Interviewer: What is the target, and where does the binder sit?

Designer: It is an antitoxin Xre-like helix-turn-helix domain-containing protein from Gammaproteobacteria. The site is a helical surface mixing hydrophobic and charged residues. Every structure and binding effect here is computed, not measured.

Interviewer: The target sequence is: MSLADIQKISAEKHQSTVGLRTAVTIMERWGASREQMSRILRVSGSTLARAKAGNGTIALDNDQLDRISYVLNIHGTLRLIFDNPDNVYGFLKLPNDNAFFNGRQPLSVMADGSFASLYETFRRIDGLRGAMW

The starting 64-residue minibinder is: MSEKKKEEESAVYEFLFNRILARLLRFARRAGSRRLLRFLRSEGGKEHIRKTLKKFVEFVAEVL

Co-folded model of the target and the binder:
């Protein structure tokens, strides 16, 4: 393993650790509980605490990395849709009548633990960009 | 914006770029689309992803 390879691996671990901390900050602003955050990202409470503390790097598997990326994508999509921060950070806690959410809060649906629910939540929110013309 | 905040913004940008590119490449491979694979590996395809991410990274900076 070359020095360049070591530096790249270290940079990637840093990048994903910053991504994780950012996702936790976003989910806290959404009003997600620790249990909900753990289920959305499939991480332990101790991992959440380490991410918030900002010390060192955190090892994550590909499923966890993808989950983090979808949290960031949901946030960006909500920011594109809504101008008012109350809507950006409050939308996911409003009961939603779309057939997929079926009167439930999107935050509760995405926190059921499955990747599919997180992904489909993103898809429904992303679809709103076309509908809000 | 501080030097640390700029560094963290760059880190999130690289994280998102790599995850989205990896996901699209996996999709293109499953679909058997050599055309889509060529596009995603080209500078044009990467630039398209970068343009999409620019706004999302700016929004992330708001919570950093």
């Amino acid at each position: 393993m070359s020095l360049a390879d070591i530096q790249k691996i270290s940079a990637e671990k840093h990048q994903s650790t910053v991504g994780l901390r950012t996702a936790v900050t976003i989910m806290e602003r959404w009003g997600a509980s620790r249990e909900q955050m753990s289920r959305i990202l499939r991480v332990s409470g101790s991992t959440l605490a380490r991410a918030k503390a900002g010390n060192g790097t955190i090892a994550l598997d590909n499923d966890q990395l993808d989950r983090i990326s979808y949290v960031l994508n949901i946030h960006g999509t909500l920011r594109l849709i809504f101008d008012n921060p109350d809507n950006v950070y409050g939308f996911l806690k409003l009961p939603n009548d779309n057939a997929f959410f079926n009167g439930r809060q999107p935050l509760s649906v995405m926190a059921d633990g499955s990747f599919a629910s997180l992904y489909e939540t993103f898809r429904r929110i992303d679809g709103l960009r076309g509908a809000m013309w | 914006m501080s030097e640390k905040k700029k560094e963290e913004e760059s880190a999130v940008y690289e994280f998102l770029f790599n995850r989205i590119l990896a996901r699209l490449l996996r999709f293109a491979r499953r679909a058997g689309s050599r055309r889509l694979l060529r596009f995603l590996r080209s500078e044009g395809g990467k630039e398209h992803i970068r343009k999409t991410l620019k706004k999302f990274v700016e929004f992330v900076a708001e919570v950093l």

In the binder, does changing glutamate 7 to asparagine, phenylalanine 15 to threonine, arginine 26 to asparagine and glutamate 62 to glutamine strengthen, weaken or preserve binding?

Designer: Weakens it greatly, by this estimate. Originally, binder Phe15 nestles among target residues including Leu65, Ile68 and Leu72, while the other three make polar contacts with target His14, Asp66 and Arg79. No reliable pose remains, and no replacement can be singled out.

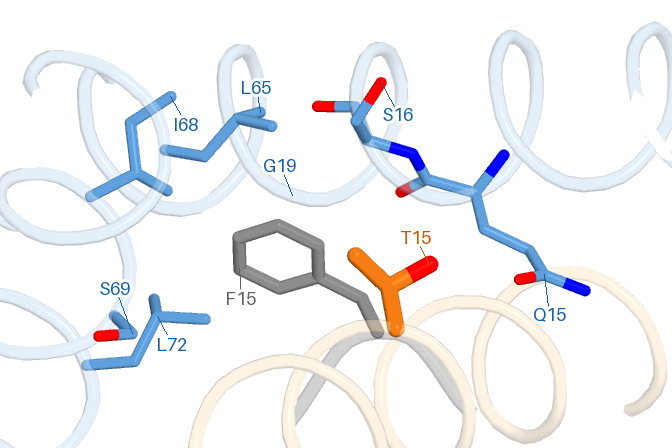
Phenylalanine 15 (gray) to threonine (orange), overlaid on the earlier pose, with target Leu65, Ile68 and Leu72 (blue). These views use one predicted model apiece and draw its polar contacts as dashes; a bond that most other predictions lack is treated as absent in the text.

Interviewer: Are valine 12 to leucine, arginine 19 to methionine, phenylalanine 56 to leucine and phenylalanine 59 to lysine tolerated together?

Designer: Yes, and predicted affinity even improves. Leu12 rests against target Thr22, which valine only grazed. Met19 trades polar bonds to target Asn62 and Asp66 for packing across Leu65, Asp66 and Ser69. Leu56 and Lys59 cover less than the rings did, and Lys59 nears the target's like-charged Arg79. Better packing may outweigh those costs; all four enter the running best.

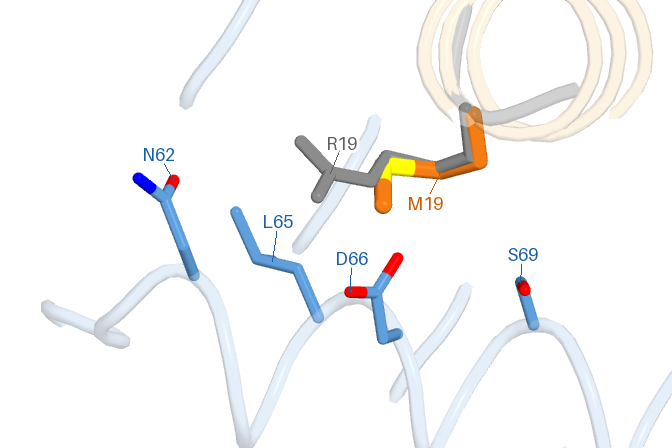
Arginine 19 to methionine, with target Asn62, Leu65, Asp66 and Ser69.

Interviewer: Is glutamate 8 to lysine worse than the running best?

Designer: No, predicted binding is comparable. The salt bridge to target Arg21 goes and lysine only brushes Val18, suggesting that bridge matters little. Glu8 stays.

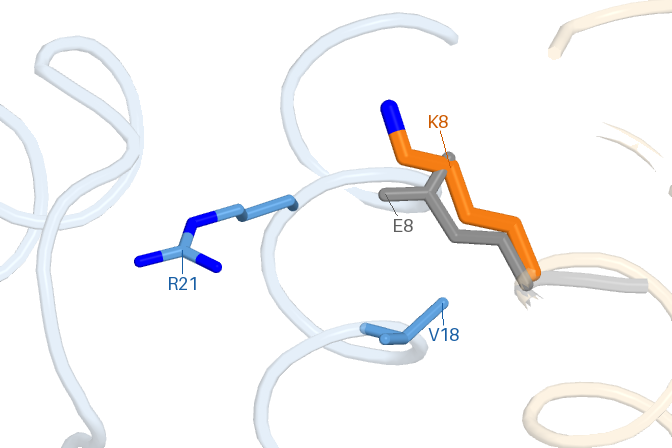
Glutamate 8 to lysine, with target Val18 and Arg21.

Interviewer: Gain, loss or neutral: alanine 11 to isoleucine, leucine 12 to glutamine, isoleucine 20 to leucine and glutamate 62 to serine?

Designer: A large predicted loss, without a dependable pose. Ala11 lies against target Gln15 and Val18, where isoleucine may crowd, and glutamine may spoil the packing on target Thr22.

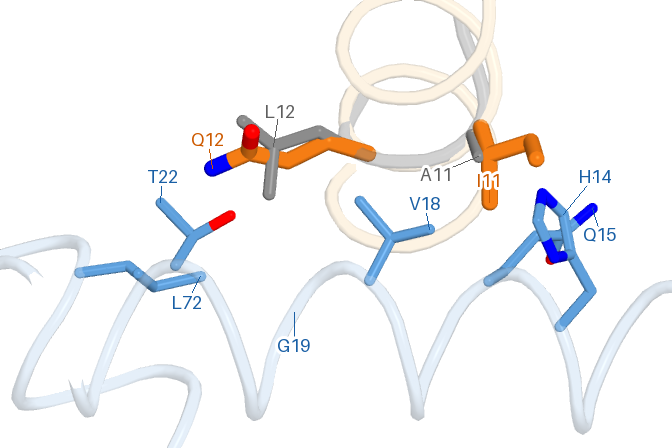
Leucine 12 to glutamine and alanine 11 to isoleucine, overlaid near target Gln15, Val18 and Thr22.

Interviewer: What is your estimate for glutamate 8 to isoleucine, leucine 12 to phenylalanine, phenylalanine 15 to isoleucine and leucine 16 to lysine?

Designer: Much weaker predicted binding, with placement uncertain. Binder Phe15 and Leu16 both cover target Leu72, so reshaping that patch while adding charge plausibly disrupts it.

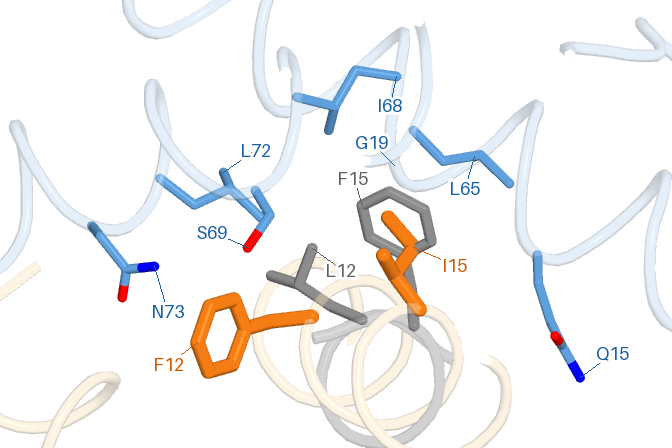
Phenylalanine 15 to isoleucine and leucine 12 to phenylalanine, with target Gly19, Leu65 and Leu72.

Interviewer: Is phenylalanine 15 to asparagine tolerated alone?

Designer: No, predicted affinity falls sharply, and no convincing pose emerges. The ring spans from target Gln15, Ser16 and Gly19 across to Leu65, Ile68 and Leu72. A small polar amide probably cannot fill that space.

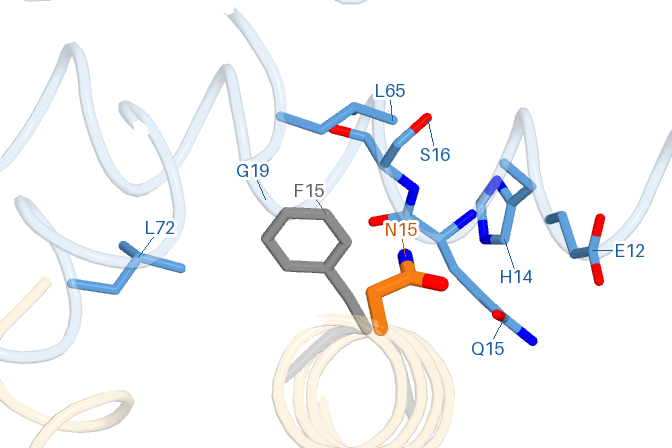
Phenylalanine 15 to asparagine, overlaid near target Gln15, Gly19 and Leu72.

Interviewer: Does leucine 12 to phenylalanine alone bind worse than the running best?

Designer: Yes, far worse in the prediction, with no trustworthy placement. Valine and leucine both fit beside target Thr22, so the ring is probably too bulky.

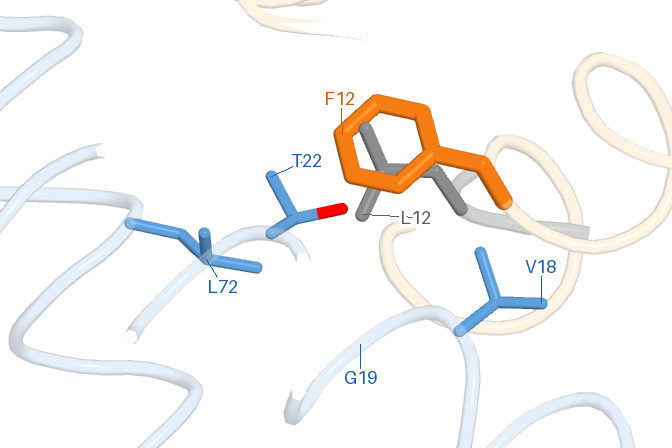
Leucine 12 to phenylalanine, with target Val18, Gly19, Thr22 and Leu72.

Interviewer: How would you label glutamate 7 to valine, methionine 19 to tyrosine, arginine 23 to tryptophan and lysine 55 to arginine?

Designer: A large computed loss. Val7 gives up the hydrogen bond to target His14, Tyr19 leaves target Leu65, and Trp23 loses arginine's hold on target Tyr70. Arg55 still meets target Leu80. Any of those losses could contribute.

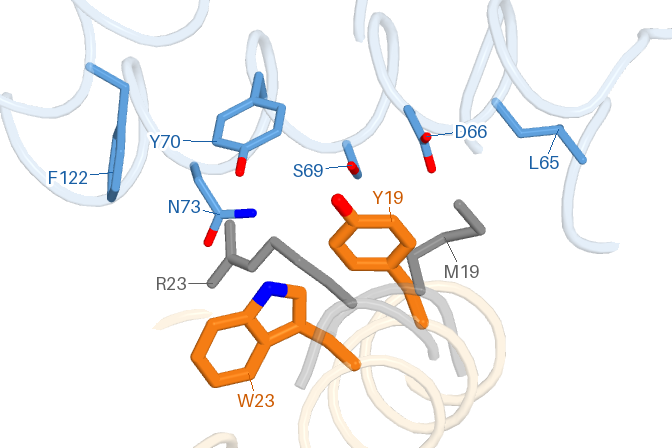
Methionine 19 to tyrosine and arginine 23 to tryptophan, with target Leu65, Asp66 and Tyr70.

Interviewer: What happens to binding with glutamate 7 to aspartate, phenylalanine 15 to methionine, methionine 19 to phenylalanine and arginine 23 to alanine?

Designer: It weakens greatly, by this estimate. Asp7 still bonds to target His14 and Phe19 reaches target Tyr70, but Ala23 loses contact. Met15 retains only target Leu65 and Ile68, suggesting it underfills the ring's pocket.

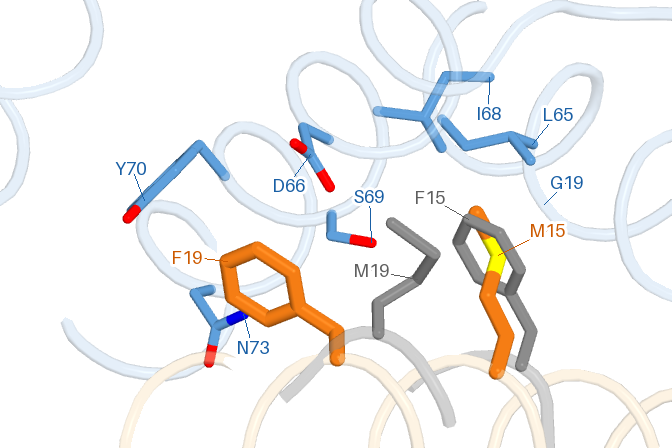
Phenylalanine 15 to methionine and methionine 19 to phenylalanine, with target Leu65, Ile68 and Tyr70.

Interviewer: Is leucine 64 to glutamate tolerated?

Designer: No, much of the predicted affinity is lost. Leucine skims target Val18, Arg21 and Thr22; glutamate skims Arg29 and Tyr89 instead. Binder Val63 loses target Thr22 and His75, which may matter, but the contacts don't fully explain the drop.

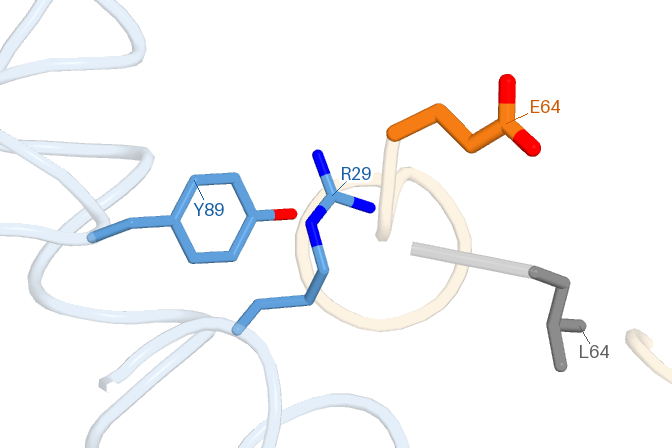
Leucine 64 to glutamate, overlaid on the new pose, with target Arg29 and Tyr89.

Interviewer: Is methionine 19 to glutamate worse than the running best?

Designer: Yes, worse as modelled. Glutamate keeps the packing on target Leu65 and Ser69 but brings negative charge beside Asp66, probably causing repulsion that methionine avoids.

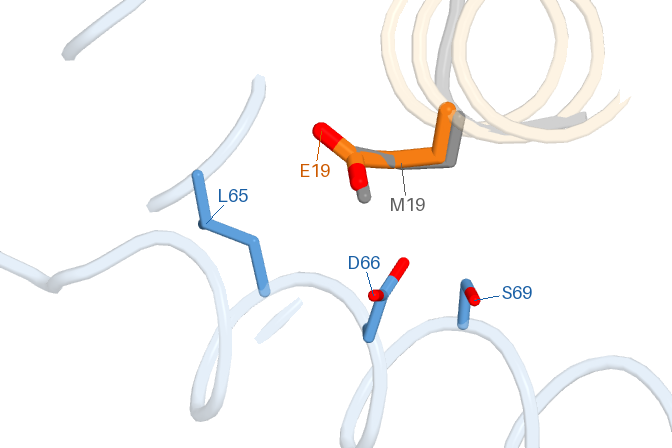
Methionine 19 to glutamate, with target Leu65, Asp66 and Ser69.

Interviewer: Gain, loss or neutral for this round: alanine 11 to tyrosine, phenylalanine 15 to histidine, leucine 16 to asparagine and arginine 23 to methionine?

Designer: A large predicted loss, in a different pose. Tyr11 reaches target Gly19 and Leu72, His15 bonds to target Asn73, Asn16 hardly makes contact, and Met23 moves from target Tyr70 to Arg129. This arrangement apparently cannot replace the original hydrophobic packing.

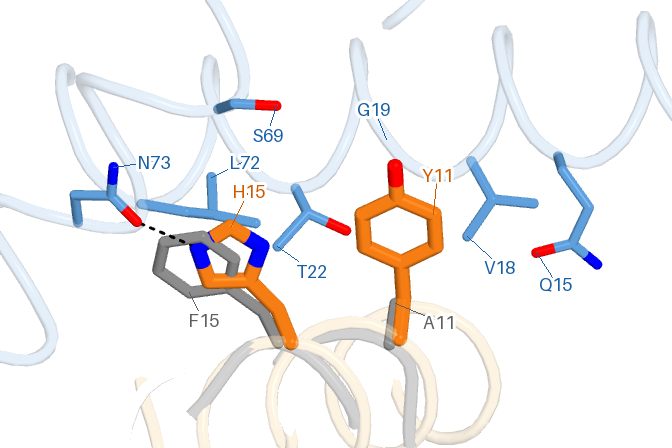
Phenylalanine 15 to histidine and alanine 11 to tyrosine, overlaid on the new pose, with target Gly19, Leu72 and Asn73.

Interviewer: Your estimate for glutamate 7 to alanine, phenylalanine 15 to isoleucine, leucine 16 to phenylalanine and leucine 56 to phenylalanine?

Designer: Binding is expected to weaken greatly, and the pose is unresolved. Rings at positions that faced target Leu72 and Gly76 don't rescue a design lacking binder Phe15 and the bond to target His14.

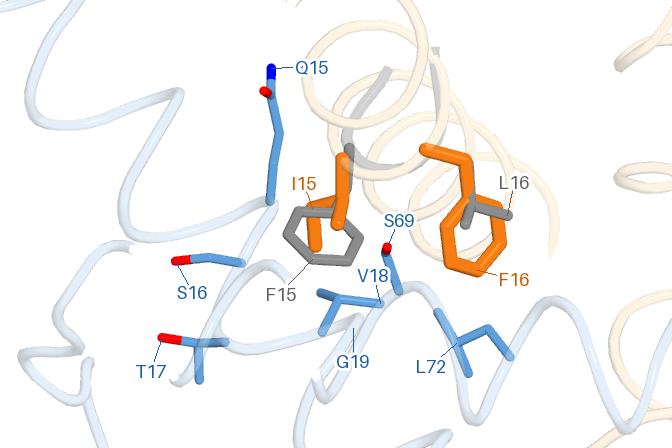
Phenylalanine 15 to isoleucine and leucine 16 to phenylalanine, overlaid near target Gly19, Ser69 and Leu72.

Interviewer: Are alanine 11 to leucine, glutamate 14 to alanine, phenylalanine 15 to methionine and leucine 16 to aspartate tolerated?

Designer: No, computed affinity drops steeply, leaving no credible pose. The first three positions all touched target Gln15, and aspartate probably suits the target's hydrophobic Leu72 poorly.

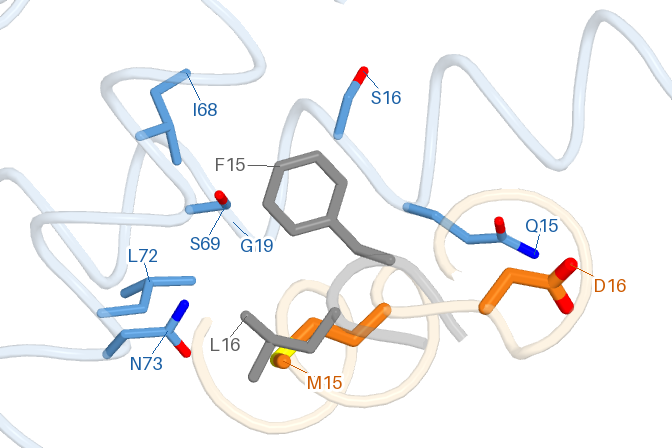
Phenylalanine 15 to methionine and leucine 16 to aspartate, overlaid near target Gln15, Ser69 and Leu72.

Interviewer: Is leucine 16 to methionine worse than the running best?

Designer: No, it's predicted to be better, and it becomes the running best. Met16 keeps target Leu72, though it and binder Phe15 release target Ser69. Binder Arg23 gains a hydrogen bond to target Asn73, so the flexible side chain may let the helix settle more favorably.

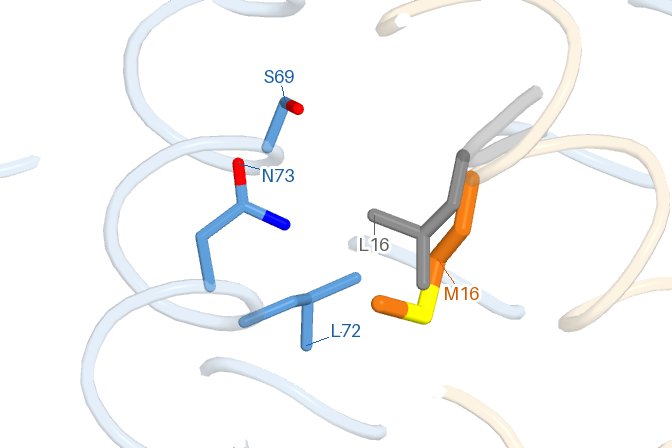
Leucine 16 to methionine, with target Ser69, Leu72 and Asn73.

Interviewer: How would you label glutamate 14 to leucine, phenylalanine 15 to lysine, isoleucine 20 to valine and leucine 64 to lysine?

Designer: A large predicted loss, with no secure placement. Lys15 would bury charge where the ring met target Leu65, Ile68 and Leu72, a likely cause that this round doesn't isolate.

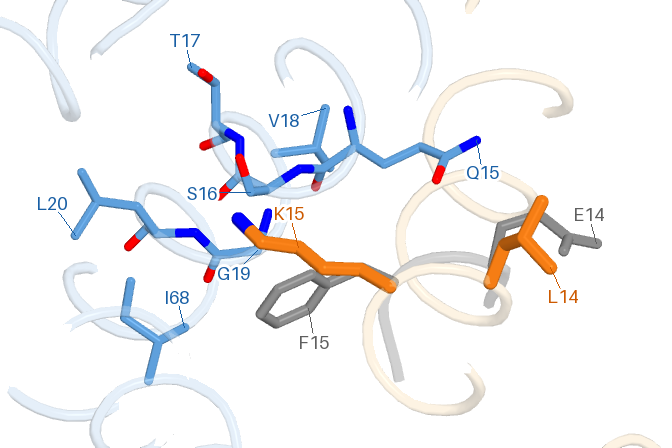
Phenylalanine 15 to lysine and glutamate 14 to leucine, overlaid near target Gln15, Gly19 and Ile68.

Interviewer: Which design is best overall?

Designer: The one carrying Leu12, Met16, Met19, Leu56 and Lys59. It is predicted to bind far better than the start, with a confidently modelled interface: MSEKKKEEESALYEFMFNMILARLLRFARRAGSRRLLRFLRSEGGKEHIRKTLKKLVEKVAEVL

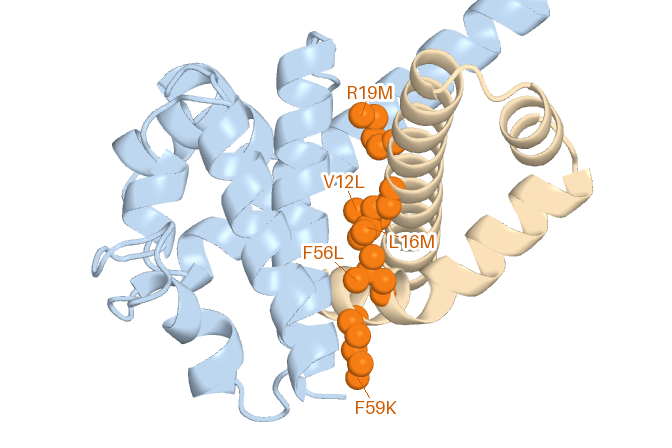
The final complex, target pale blue and binder pale orange, with replaced side chains as orange spheres.

Interviewer: What does this target want from a binder?

Designer: The predictions favor a first helix anchored by Phe15, with medium-sized hydrophobic side chains at 12, 16 and 19 facing target Thr22, Leu72 and Leu65 respectively. Binder Arg23 adds hydrogen bonds to target Ser69, Tyr70 and Asn73, and small Ala11 sits against target Val18, though neither is tested alone. On the third helix, Leu56 and Lys59 cover target Leu80, and Val63 covers target Thr22 and His75. The predictions argue against replacing the ring at binder position 15, adding one at 12, or placing negative charge at 19 or 64.